# Side-chain swaps in an antibody Fv designed against Protein yippee-like

The target was Protein yippee-like from Petrosaviidae.

Target sequence: MGLLFLERLEGEGVFRCRRCRVDAASKDAIISRDFYGRSGRAYLFDHVVNICLGPNEDRYLVTGLHTVNDIYCSCCQQILGWRYEKAYEQSQKYKEGKYILERARMVKDG

Starting Fv, numbered sequentially along each of VH and VL: VH: EVQLVQSGAEVKKPGESLKISCKGSGYTFTDYDMSWVRQMPGKGLEWMGFIYTSTGDANYAPSFQGQVTISADKSISTAYLQWSSLKASDTAMYYCARNDDESGYNTMDSWGQGTLVTVSS VL: DIQMTQSPSSLSASVGDRVTITCRASQSIDDGLAWYQQKPGKAPKLLIYAADSLQSGVPSRFSGSGSGTDFTLTISSLQPEDFATYYCQQGLMMPWTFGQGTKVEIK

Predicted structure:
């Protein structure tokens, strides 16, 4: 796929792809800092930019069955995290449509 | 200033239980995760696992999974490493270390003084 | 797991020497490498994080370089207090893994 127009995030506190430095998420979009993945701590965001999604996959997590998509940087294709497509447990539905970016895959502005 | 103060040296026999502690001060305990690192006599450093201090969830290196329990009490800013049944091969120095994630990588930027655990018959 | 291999395992050097220690990762870790110094009977001390960033309070004679799989710690002019064991550590993928260590001894 060709390169798309890259979105720019305004304000203080922008997280960027570690490898190519394209904008990925604002600190203002953080829902929670209390997630983790293979690279350690990860943040849950309600909005991210400049990403591509991988295919839907069903995964059994400690919190129950989820359908997720891996997240890739649209510029350099580096894996950044995953998106929750569907949560089957009612208590987990707040995650649906939300994005996890792994802290080790991002750089902070500033 | 950041300080990690560990409980004192222990001399134990095989089969005994043990819980050692690491108290953090000079920072907000739940803002930083805490690792435990083993160093066997004359050997290098081995990451054993860590605890997400904000949630209490622990993660273990594969060789330590099921061998130890990592926990914390955030009300007293203290992390713990615990064995239910010690073996002679558990003789080692044990360090707690604070994980810094400012760079985004899991670097151990502050270390406790270590707790020597000796297990012998 | 990502294995970290240091070279050499030990070296002898004189005060004033330039010392270079290398660390190789079994797969790319980007710049997610840290260097620690450990003196006998003491806890490790962080020197370098993110491959080339100097930790606060660490003398400028210490420097780090590299990315991907190959990394170097350099001490530009060895001082008496620098005789110690040095460890690299990757912090990108759990489990966090250390190299086996490099002992720097007085010649």
């Amino acid at each position: 796929m060709g390169l798309l127009f890259l979105e720019r995030l305004e304000g203080e506190g922008v997280f960027r792809c570690r490898r190519c430095r394209v904008d990925a998420a604002s600190k203002d979009a953080i829902i929670s800092r209390d997630f983790y993945g293979r690279s350690g701590r990860a943040y849950l965001f309600d909005h991210v930019v400049n990403i591509c999604l991988g295919p839907n996959e069903d995964r059994y997590l400690v919190t129950g069955l989820h359908t997720v998509n891996d997240i890739y940087c649209s510029c350099c294709q580096q894996i950044l995290g995953w998106r929750y497509e569907k949560a089957y447990e009612q208590s987990q539905k707040y995650k649906e449509g939300k994005y996890i970016l792994e802290r080790a895959r991002m750089v902070k502005d500033g | 200033e950041v300080q990690l103060v560990q409980s004192g040296a222990e001399v134990k026999k095989p089969g005994e239980s043990l819980k050692i502690s690491c108290k953090g001060s000079g920072y907000t305990f739940t803002d930083y995760d805490m690792s435990w690192v083993r160093q066997m006599p004359g050997k290098g450093l081995e990451w054993m696992g860590f605890i997400y201090t904000s949630t209490g969830d622990a993660n273990y290196a594969p060789s330590f999974q099921g061998q130890v329990t990592i926990s914390a009490d955030k009300s007293i800013s203290t992390a713990y490493l615990q064995w239910s049944s010690l073996k002679a091969s558990d003789t080692a120095m044990y360090y707690c270390a604070r994980n810094d994630d400012e760079s985004g990588y899991n670097t151990m930027d502050s270390w406790g003084q270590g707790t020597l655990v000796t297990v012998s018959s | 797991d990502i294995q970290m291999t240091q070279s050499p395992s030990s070296l002898s050097a004189s005060v004033g020497d330039r010392v270079t220690i290398t660390c190789r990762a079994s797969q790319s870790i980007d710049d997610g490498l840290a260097w620690y110094q450990q003196k006998p009977g003491k806890a490790p001390k962080l020197l370098i994080y993110a491959a080339d960033s100097l930790q606060s309070g660490v003398p400028s004679r210490f420097s780090g370089s590299g990315s991907g799989t190959d990394f170097t710690l350099t001490i530009s002019s060895l001082q008496p207090e620098d005789f110690a064991t040095y460890y690299c550590q990757q912090g990108l993928m759990m489990p966090w893994t250390f190299g086996q260590g490099t002992k720097v001894e007085i010649k």

All structures and outcomes described here were computed, and none was measured in an experiment.

## VL CDR3 and CDR2

The first mutant swapped L to D at position 92 of VL, where the leucine had rested against target R105. This was predicted to be advantageous, and the mutant became the incumbent, the design on which further swaps were built and judged. VL D92 formed salt bridges with target R18 and R105 and a backbone hydrogen bond to R105, while VH Y52 gained contacts with target D34 and F35. A carboxylate probably suited the paired arginines better than a hydrocarbon did.

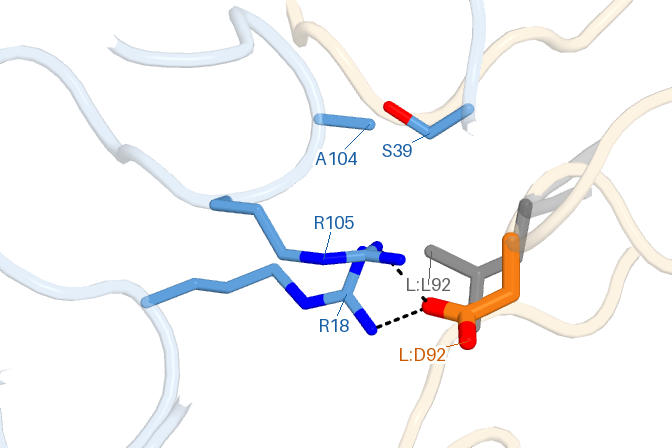
The swap of L (gray) to D (orange) at VL position 92, with target R18, S39, A104 and R105 in blue. These views use one predicted model apiece and draw its polar contacts as dashes; the discussion ignores those that don't recur across predictions.

S to K at position 53 of VL changed a residue with no lasting contact with the target. The swap was predicted to be tolerated but brought no gain, so the incumbent stayed. The lysine also found no steady partner, which likely explained the indifference.

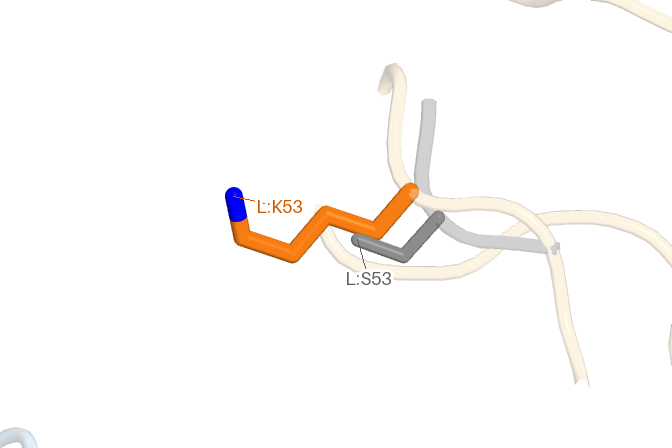
S to K at VL position 53, with no target residue near enough to draw.

D to E at position 92 of VL lengthened the acid that bridged target R18 and R105. The predicted effect was neutral, and aspartate was retained. Glutamate made the same salt bridges and backbone hydrogen bond, suggesting that charge mattered more here than reach.

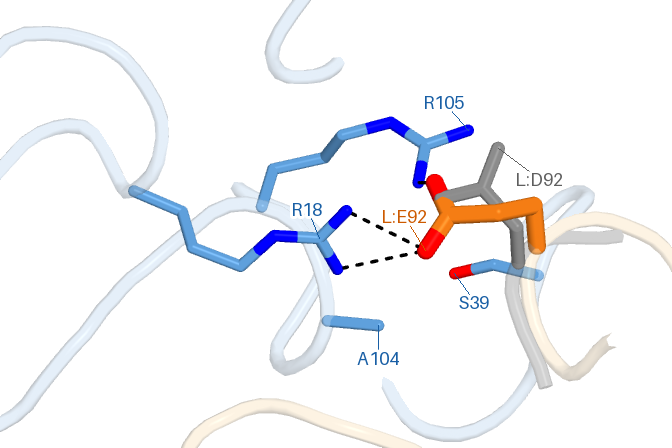
D to E at VL position 92, beside target R18, S39, A104 and R105.

VL M94 lay against target G40 and shared a main-chain hydrogen bond with target R38. Swapping M to D at position 94 was predicted to be severely damaging. No reliable binding pose emerged, so the cause was uncertain, but a short, charged side chain may have been a poor substitute for methionine against a glycine-rich loop.

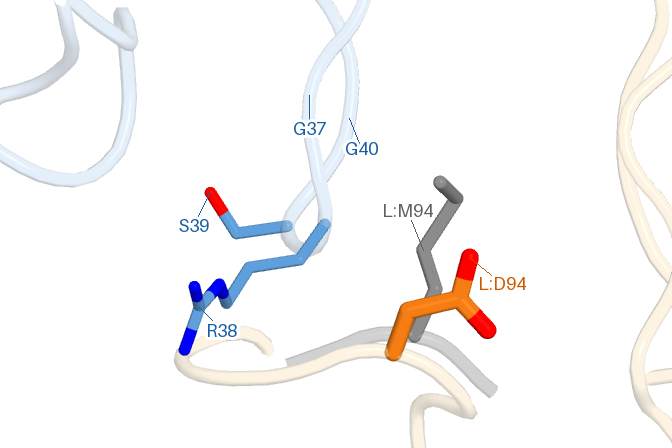
M to D at VL position 94, with target G37, R38, S39 and G40.

## The VH edge of the interface

S to T at position 103 of VH added a methyl group to a residue that only grazed target R103. It was predicted to be tolerated, leaving the incumbent in place. The threonine brushed target R103, M106 and V107, apparently too lightly to matter.

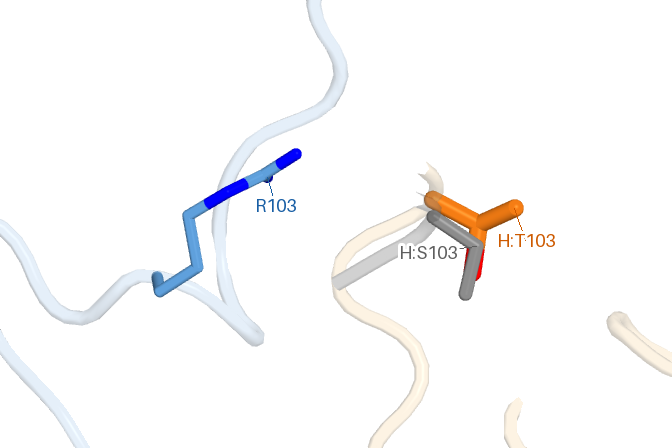
S to T at VH position 103, near target R103.

VH S54 made only glancing contact with target D34 and R41. With S to D at position 54, the prediction was essentially unchanged, and the swap was not kept. The aspartate formed a salt bridge with target R41, but among other shifts, target R18 lost its contacts with VH Y105 and VL D92. Gains and losses may have cancelled.

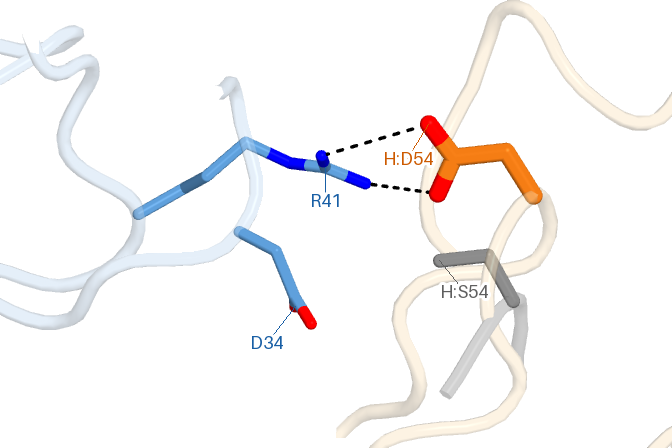
S to D at VH position 54, with target D34 and R41.

## VL CDR1 and CDR3

G to P at position 32 of VL replaced a glycine that scarcely reached target R18. This mutant was predicted to be damaging. The proline held no steady contact, and the salt bridges from VL D31 and VL D92 to target R18 disappeared, although VH S103 and VH Y105 gained hydrogen bonds to that arginine. A small, flexible residue may have been needed for the acids to meet it.

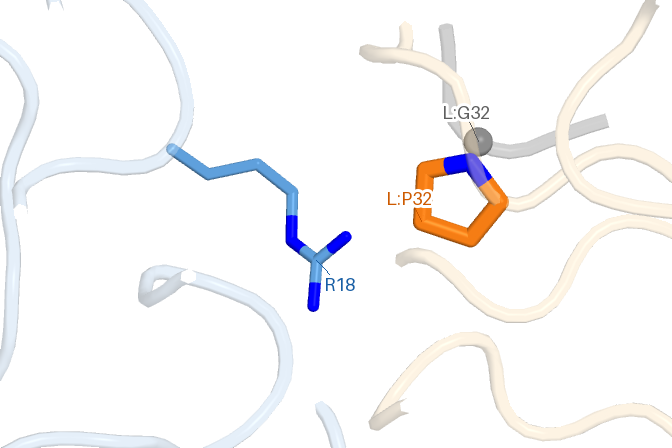
G to P at VL position 32, near target R18.

VL G91 sat at the fringe of target S39 and A104. The swap of G to E at position 91 was predicted to be highly damaging, and the Fv could not be placed on the target with confidence. There may have been no room for a long, charged side chain, though no contacts were available to confirm this.

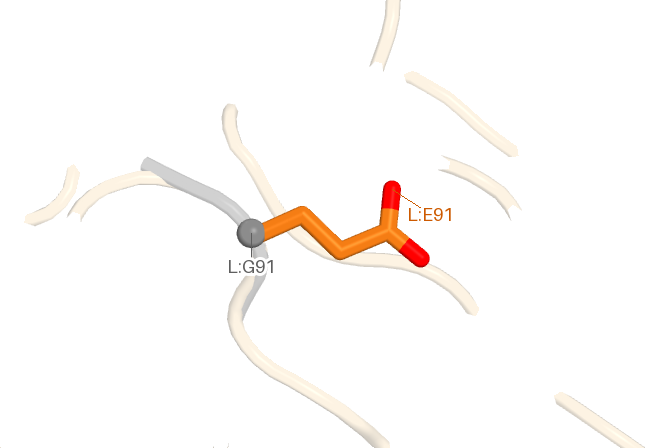
G to E at VL position 91, with no target residue within drawing range.

W to K at position 96 of VL replaced a tryptophan that hydrogen-bonded to the backbone of target S39. The change was predicted to be strongly damaging. Lysine preserved that bond, but VH Y52 lost its contacts with target D34 and F35, while VH CDR3 gained hydrogen bonds. The bulky ring probably helped to shape the binding surface in a way that a flexible, charged donor could not.

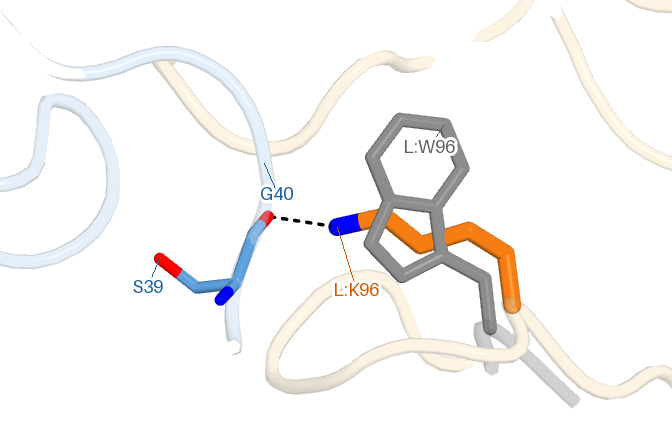
W to K at VL position 96, beside target S39 and G40.

M to Y at position 94 of VL put an aromatic ring in place of the methionine that met target R38 and G40. It was predicted to be very damaging. Yet tyrosine kept the main-chain bond and the contact with target G40, and added packing against target R38. Only the contact between VH Y52 and target D34 was lost, so the contacts did not explain the size of the setback.

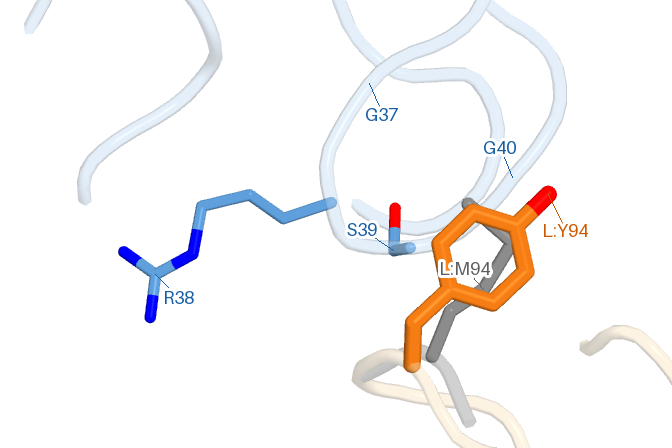
M to Y at VL position 94, with target G37, R38, S39 and G40.

D to F at position 92 of VL exchanged the acid paired with target R18 and R105 for a nonpolar ring. The model rated this swap as damaging. Phenylalanine leaned on target R105 and kept the backbone hydrogen bond, but the salt bridges were gone. Taken with leucine and glutamate, this pointed to negative charge as the useful property here.

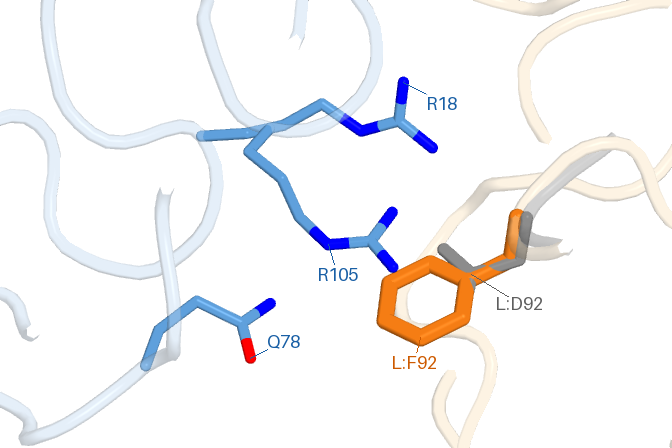
D to F at VL position 92, with target R18, Q78 and R105.

M to S at position 94 of VL placed a small, uncharged residue where methionine had covered target G40 and bonded to the main chain of target R38. The outcome was predicted to be severely damaging, with no dependable pose. Since serine fared as aspartate had, charge alone seemed unlikely to account for this position's sensitivity.

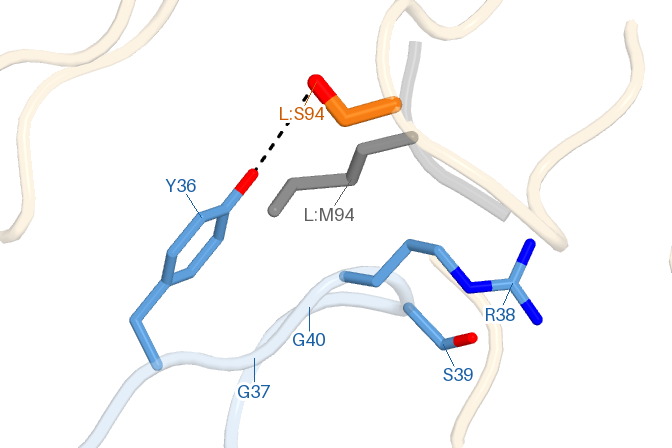
M to S at VL position 94, alongside target Y36 through G40.

M to E at position 94 of VL offered target R38 and G40 an acid of roughly methionine's length. This was predicted to be highly damaging. The Fv adopted a different pose, in which VL E94 formed a salt bridge with target R21 and a main-chain hydrogen bond with target K108, close to the like charge of target D109. Across the substitutions here, the original site appeared to need a side chain that was both nonpolar and pliable.

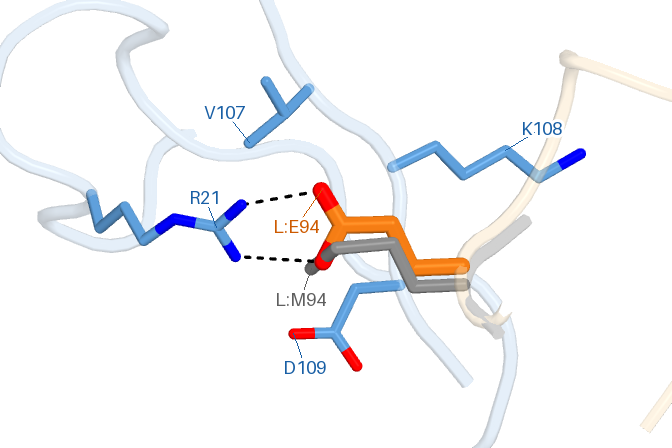
M to E at VL position 94, with the earlier binder laid onto the new pose near target R21, V107, K108 and D109.

## VH CDR2, VH CDR3 and VL CDR1

A to S at position 58 of VH altered a residue in marginal contact with target Y36. The swap was predicted to be tolerated, and the incumbent stood. Serine made no persistent contact. New hydrogen bonds from VH S54 to target R41 and from VH T55 to target Y36 perhaps offset the contacts that VH Y52 lost with target D34 and F35.

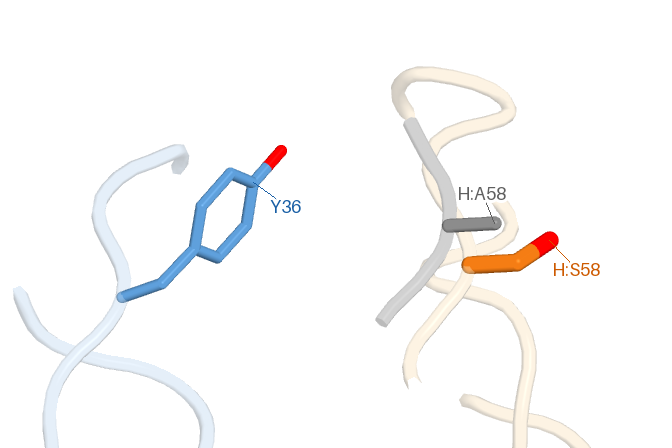
A to S at VH position 58, near target Y36.

VH N106 donated a hydrogen bond to the backbone of target S39. Changing N to Y at position 106 was predicted to be strongly damaging. The modelled complex was too uncertain to interpret, but the much larger ring plausibly could not fit where the compact amide had bonded.

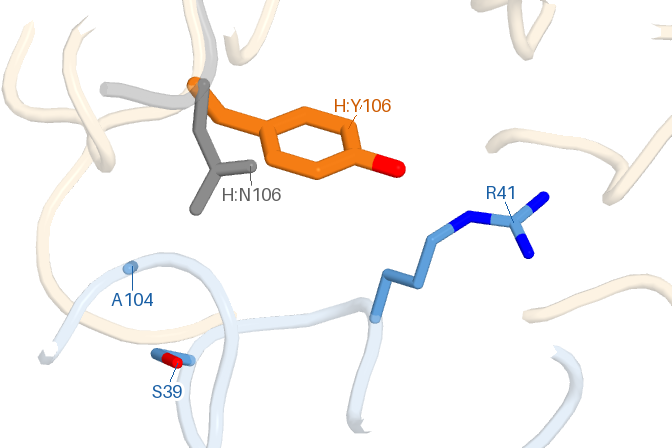
N to Y at VH position 106, with the mutant laid onto the earlier pose beside target S39, R41 and A104.

G to E at position 32 of VL introduced an acid where glycine had lightly touched target R18. Despite the nearby positive charge, it was predicted to be very damaging and gave no trustworthy pose. As with proline, the likeliest reading was that this position depended on glycine's small size or backbone freedom.

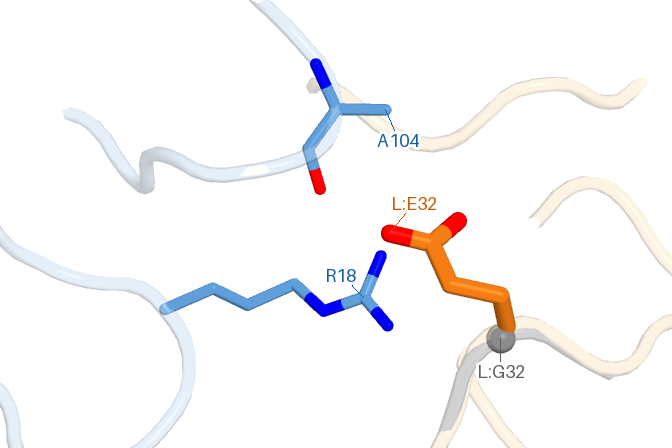
G to E at VL position 32, with the mutant laid onto the earlier pose near target R18 and A104.

Y to F at position 52 of VH removed the hydroxyl from a tyrosine that lay against target D34, F35, Y36 and R41 and hydrogen-bonded to the F35 backbone. The swap was predicted to be advantageous, and this mutant became the incumbent. Phenylalanine kept the same packing without the hydrogen bond. The contacts alone did not explain the gain, although burying the hydroxyl may have cost more than its bond returned.

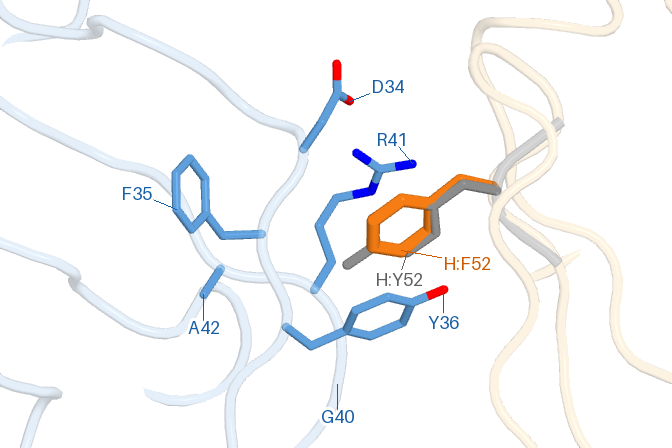
Y to F at VH position 52, among target D34, F35, Y36, G40, R41 and A42.

## The whole interface

The best design combined L to D at position 92 of VL with Y to F at position 52 of VH. Together, the swaps were predicted to be strongly advantageous relative to the start, and the interface was modelled with confidence.

Final Fv: VH: EVQLVQSGAEVKKPGESLKISCKGSGYTFTDYDMSWVRQMPGKGLEWMGFIFTSTGDANYAPSFQGQVTISADKSISTAYLQWSSLKASDTAMYYCARNDDESGYNTMDSWGQGTLVTVSS VL: DIQMTQSPSSLSASVGDRVTITCRASQSIDDGLAWYQQKPGKAPKLLIYAADSLQSGVPSRFSGSGSGTDFTLTISSLQPEDFATYYCQQGDMMPWTFGQGTKVEIK

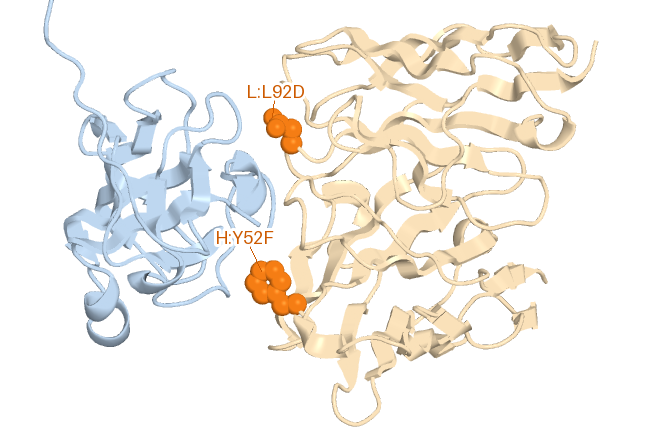
The final complex, with the target in pale blue, the binder in pale orange and the changed side chains, VL D92 and VH F52, as orange spheres.

The predictions favored acids facing the target's arginines. VL D92 bridged target R18 and R105, and glutamate served about equally well there. VL D30, VL D31 and VH D33, none of them varied, paired with target R19, R18 and R41, respectively.

Along the target loop from D34 to R41, the predictions favored nonpolar packing combined with hydrogen bonds to the backbone. That meant phenylalanine over tyrosine at VH position 52, methionine at VL position 94 against target S39 and G40, and VL W96 and VH N106 as donors to the backbone of target S39. Peripheral swaps at VL position 53 and VH positions 54, 58 and 103 made little difference.

The predictions argued against nonpolar residues at VL position 92, against polar or aromatic replacements for VL M94, and against lysine at VL position 96 or tyrosine at VH position 106. They also favored leaving VL G32 and VL G91 as glycines, since even on this arginine-rich surface an acid at either position was predicted to be highly damaging.